# A nanobody against the loops of 7,8-dihydroneopterin aldolase

The site on bacterial 7,8-dihydroneopterin aldolase posed a mixed chemical problem. Built largely from loops, it set acidic side chains and exposed backbone beside hydrophobic patches. A binder had to cover the nonpolar surface while replacing the hydrogen bonds that buried polar groups would otherwise make with water. All structures and binding outcomes here were predicted from modelled interfaces, not measured.

Target sequence: MLEYTIILTNLSLNMEIGVYQQEHGVKQEVLVSVKAKVQLPNPHIEDNIDNVLNYATIKNQIEAIAAKGHIHLVESFADMILSKCMEDKRIKEMRVRVEKTEIFDNAEKVGVEFKRRQA

Starting nanobody: QVQLQESGGGLVQAGGSLRLSCAASGNIFSINKMGWYRQAPGKERELVASIGSRGRTRYADSVKGRFTISRDNAKNTVYLQMNSLKPEDTAVYYCAAWVPRGGPPKSIDDLFKPYWGQGTQVTVSS

Numbering runs sequentially along each chain rather than by an antibody scheme. The starting nanobody, which engaged the target through its framework and all three binding loops (CDR1 to CDR3), was the first lead.

## CDR3 beside target F104 and Y20

In trial 1, given S107R and L111I, the variant was expected to fall far short of the current lead in binding. Binder S107 had grazed target L73 and E75, while L111 had rested on target F104. The variant could not be placed reliably, leaving its contacts unknown.

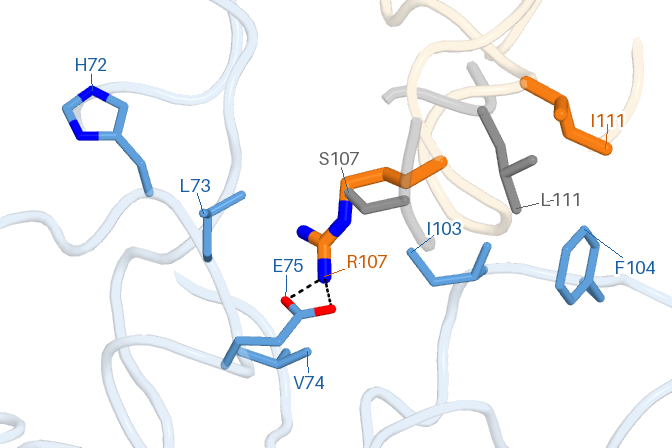
S107R and L111I near target L73, E75 and F104, with old side chains gray, new ones orange and target residues blue. Dashes in these pictures mark polar contacts in a single prediction; the text counts only contacts that most of the models share.

Predicted binding after S107H and L111I, in trial 2, was far worse than the current lead's, again without a dependable structure. Both trials enlarged binder residue 107 and moved the branch point of residue 111 toward the backbone, so either change could have spoiled the fit.

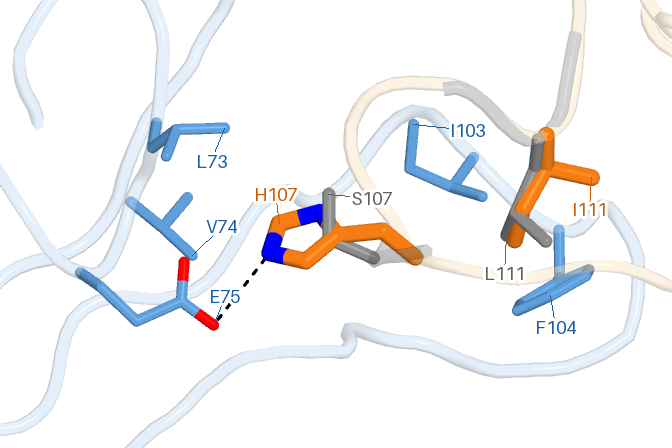
S107H and L111I near target L73, E75 and F104.

Trial 3, R101K with D110H, gave essentially no change in computed affinity and was not kept. Binder K101 leaned more fully on target Y20 than arginine had. Binder H110 kept the backbone hydrogen bond to target Y20 but shifted its packing to V19, while binder S53 lost its bond to target D105. These changes may have cancelled.

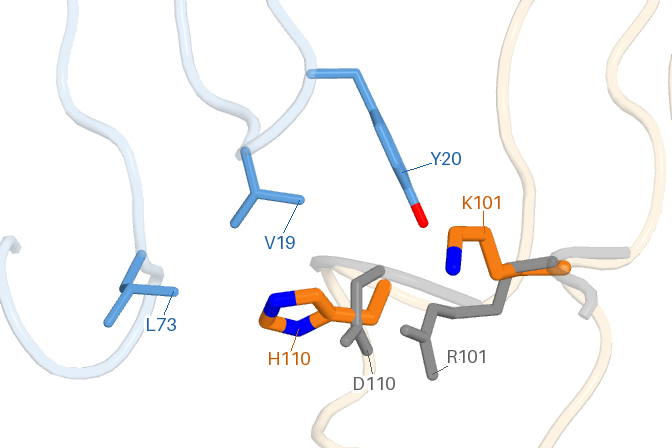
D110H and R101K with target V19, Y20 and L73.

## CDR1 and CDR2 along the acidic loop

When S53A and R58Y were applied in trial 4, binding was predicted to weaken. Binder A53 preserved the backbone bond to target D105. Binder R58, however, had formed a salt bridge with target E29 and hydrogen bonds with T101, whereas tyrosine found no lasting partner, making it the likelier cause.

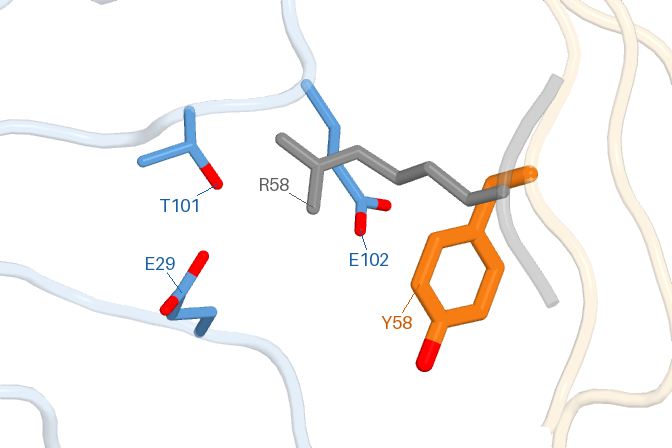
R58Y with target E29, T101 and E102.

Carrying K33H and L111H in trial 5, the binder was expected to bind far less strongly, and no reliable complex emerged. Histidine, polar and mostly uncharged, probably substituted poorly in binder K33's salt bridge with target E102, in L111's packing against target F104, or in both.

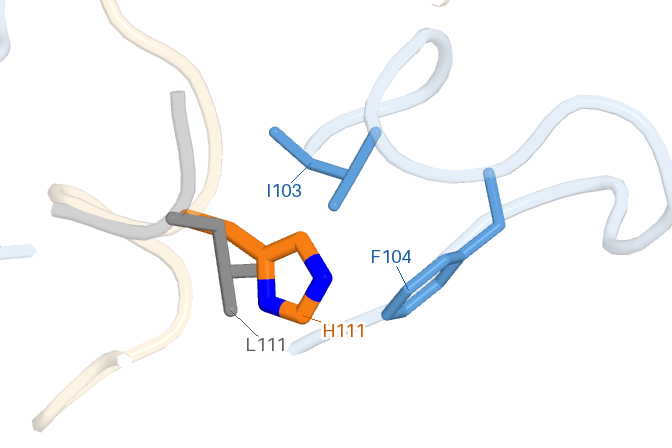
L111H with target I103 and F104.

N32R and G55V, in trial 6, greatly weakened predicted binding and left the binding geometry uncertain. Binder N32 had hydrogen-bonded to the backbone of target I103, and the backbone of binder G55 to target D105. Larger side chains may have crowded this close approach.

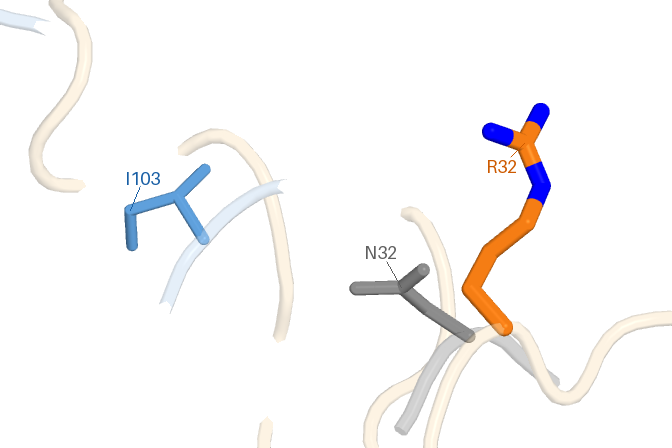
N32R with target I103.

## The Y20 to Q22 stretch and neighbouring target surfaces

Given R58K and P114E, the trial 7 variant was expected to surpass the current lead, and it took over that role. Binder P114 had only packed against the target, whereas E114 also hydrogen-bonded to the backbone of target Q21 and Q22. A carboxylate suits the exposed amides at the start of a helix, which plausibly helped.

The nanobody also shifted. Binder K58 exchanged arginine's bonds to target E29 and T101 for a bond to the K27 backbone and a salt bridge with E102. Binder K33 and E44 lost their salt bridges, and framework Y37 moved from target V26 to Q22. Neither mutation could be credited alone.

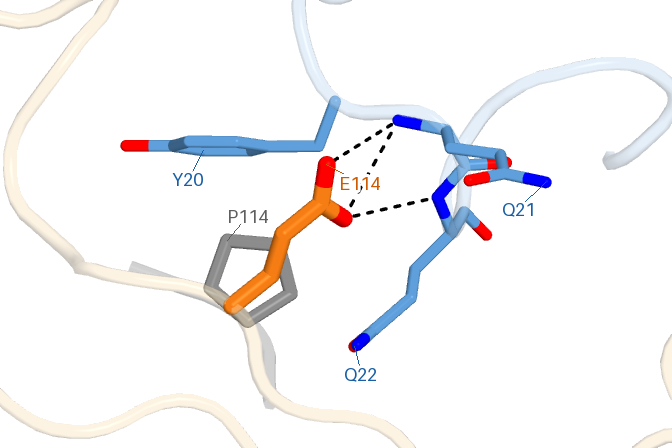
P114E with target Y20, Q21 and Q22, the old binder laid onto the new pose.

Modelled binding after D109Y and Y115Q, in trial 8, was far worse than the current lead's. Binder D109 had bonded to the backbone of target V74, despite the like charge of nearby E75, and the backbone of binder Y115 had bonded to target Q22. Without a trustworthy new structure, the cause stayed open.

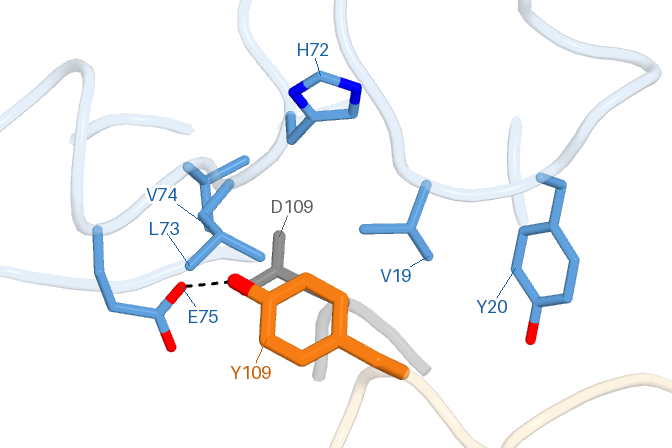
D109Y with target L73, V74 and E75.

Trial 9, S53Q with W98F, left computed affinity about level, so the lead stood. Binder Q53 kept the backbone bond to target D105. Binder F98 still touched target Y20 and Q22 but lost tryptophan's hydrogen bond to Q22 and its packing against E23 and I103, suggesting that these were dispensable.

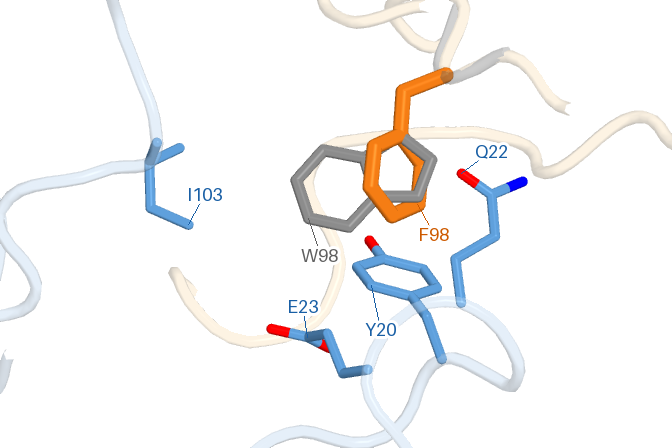
W98F with target Y20, Q22, E23 and I103.

When R56Q and D109Y were applied in trial 10, binding was expected to weaken. Binder Y109 fitted, replacing the like-charge approach to target E75 with a hydrogen bond. But binder Q56 lost arginine's hold on target T101 and E102, and binder residues 54 to 56 lost their backbone bonds to target D105. That loosening probably outweighed the gains, including a new bond from binder S53 to target D105.

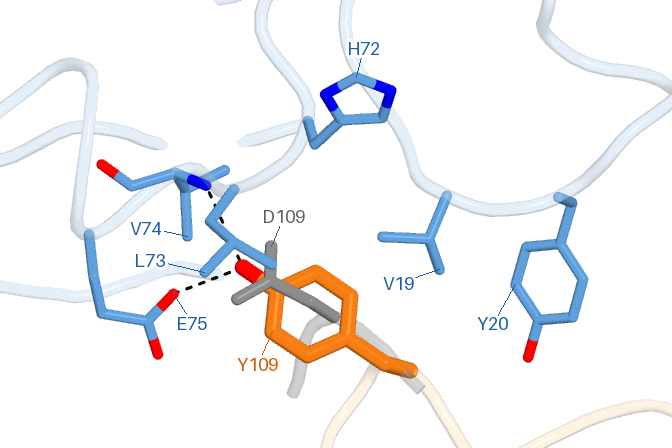
D109Y with target V19, L73, V74 and E75.

With W98F and E114Q in trial 11, the binder was predicted to bind far less strongly and had no convincing placement. Since W98F had been tolerated in trial 9, suspicion fell on E114Q. A neutral amide may have held the target Q21 and Q22 backbone less well than a carboxylate.

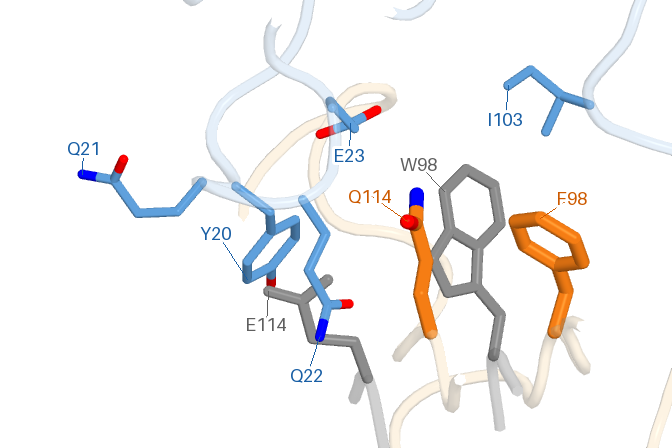
E114Q and W98F with target Y20, Q21, Q22 and I103.

W98N and D110Y, in trial 12, strengthened predicted binding, and both were carried forward. Binder N98 gave up tryptophan's broad contact and merely brushed target Q22. Binder Y110 traded aspartate's hydrogen bond to target Y20 for packing against V19 and L73. Covering that nonpolar pair was a plausible source of the gain, though neither mutation was tested alone.

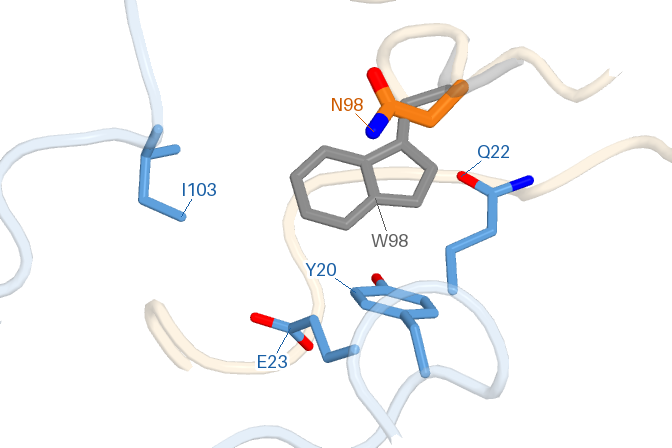
W98N with target Y20, Q22, E23 and I103.

Given F112Y and E114Y, the trial 13 variant was expected to fall far below the current lead, and its position was unresolved. It added a hydroxyl to the binder ring lying against target I103 and F104, and removed the carboxylate bonded to target Q21 and Q22. Either could have been costly.

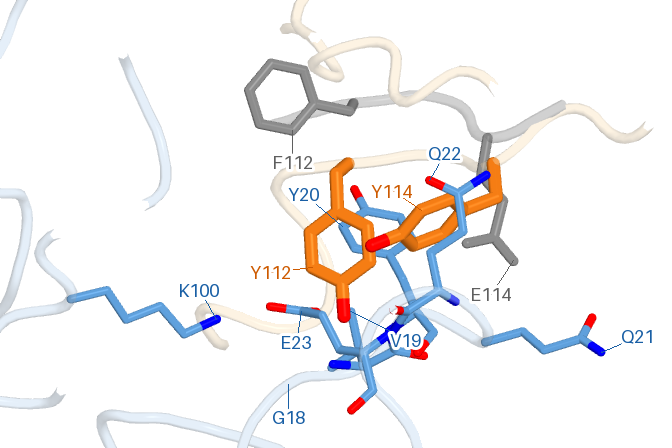
E114Y and F112Y with target Y20, Q21 and Q22, the variant laid onto the earlier design's pose.

## The nonpolar surface around target L73 and V74

Predicted binding after D109G and L111I, in trial 14, was far worse than the current lead's. Binder I111 retained leucine's contacts with target Y20 and F104. Binder G109 gained a backbone bond to target Y20 but let go of L73 and V74, and may have made the loop more flexible. Still, L111I had also featured in earlier large losses and could not be cleared.

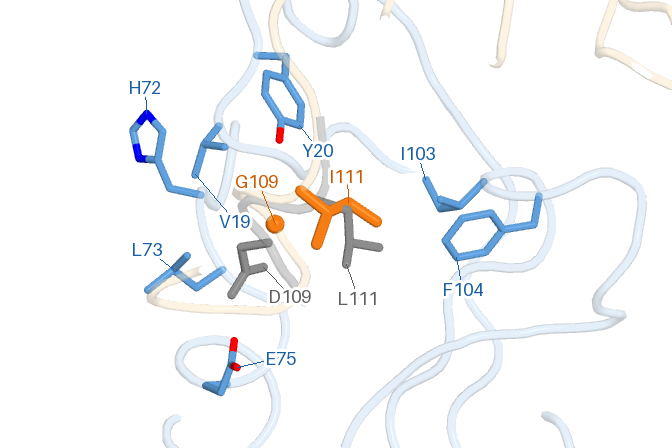
D109G and L111I with target Y20, L73, E75 and F104.

Trial 15, K33F with Y110F, gave a loss in computed affinity. Binder F110 covered target V19 and L73 as tyrosine had. Binder F33 exchanged lysine's bond to the target E102 backbone for packing against F104 and D105, and binder R56 lost its bond to target D105. These polar losses offered an explanation, although the missing hydroxyl might also have mattered.

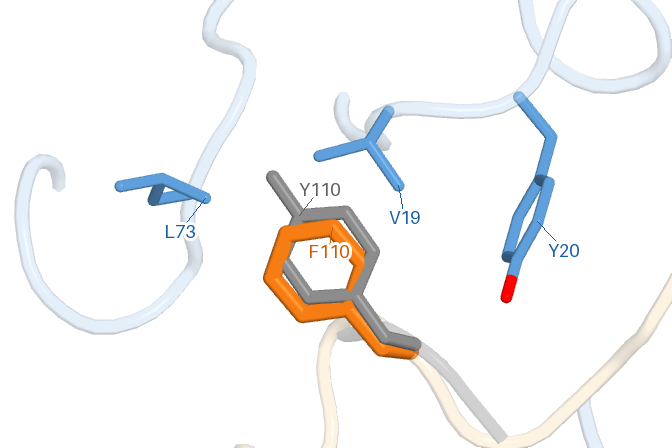
Y110F with target V19, Y20 and L73.

When G55D and I108L were applied in trial 16, binding was predicted to weaken. The contacts did not explain why: binder D55 kept the backbone bond to target D105, and binder L108 still lay against target V74, V110, G111 and V112. Repulsion between the two aspartates was one possibility.

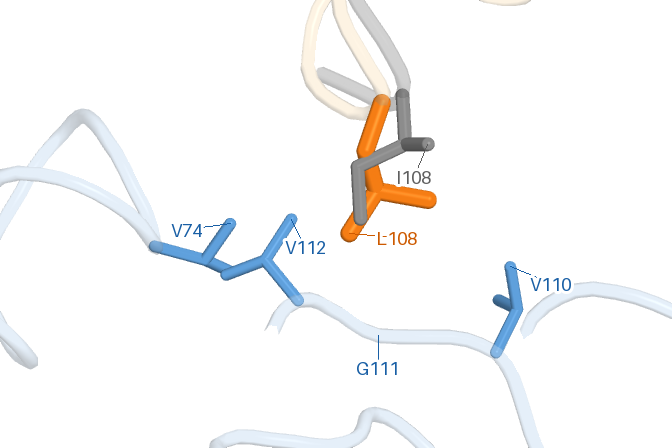
I108L with target V74, V110, G111 and V112.

With K33V and Y110R in trial 17, the binder was expected to bind far less strongly. Binder V33 lost the bond to target E102, while binder R110 left target L73 and only skimmed V19 and Y20. Binder R56 swapped its backbone bond to target D105 for a salt bridge, apparently without compensating.

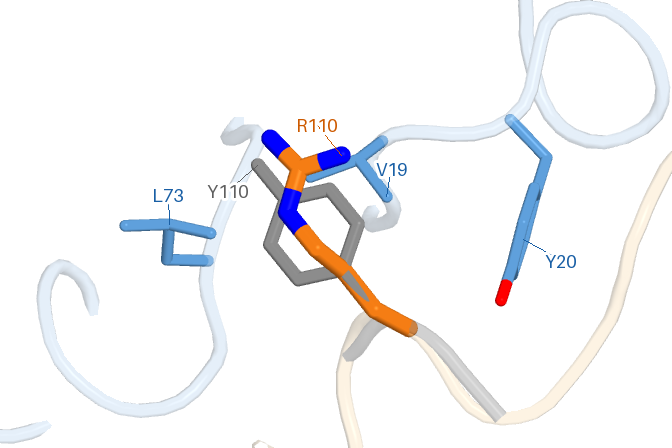
Y110R with target V19, Y20 and L73.

## The interface as a whole

The best design came from trial 12 and carried R58K, W98N, D110Y and P114E. It was predicted to bind better than the start, with moderate confidence in its modelled interface.

Final nanobody: QVQLQESGGGLVQAGGSLRLSCAASGNIFSINKMGWYRQAPGKERELVASIGSRGRTKYADSVKGRFTISRDNAKNTVYLQMNSLKPEDTAVYYCAANVPRGGPPKSIDYLFKEYWGQGTQVTVSS

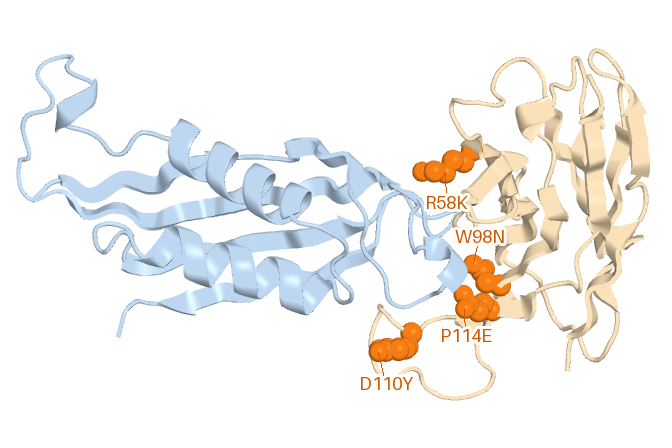
The final complex, with the target pale blue, the binder pale orange and side chains that differ from the start as orange spheres.

Because mutations came in pairs, preferences at single positions remained inferences. The predictions favored a CDR3 with a nonpolar face: binder I108 against target V74 and V110, Y110 over target V19 and L73, and L111 and F112 against target F104. Around it they favored polar anchors, namely glutamate at binder 114 for the target Q21 and Q22 backbone, and a side chain at binder 109 able to reach target L73 and V74. Along the target's acidic T101 to D105 loop, they favored basic binder residues at 33, 56 and 58, with N32, G55 and the CDR2 backbone bonds preserved.

Binder positions 53, 98 and 101 appeared more tolerant. The changes to avoid, on these predictions, were removing the basic anchors or the charge at 114, replacing L111, enlarging G55 or S107, and placing glycine at 109 or arginine at 110.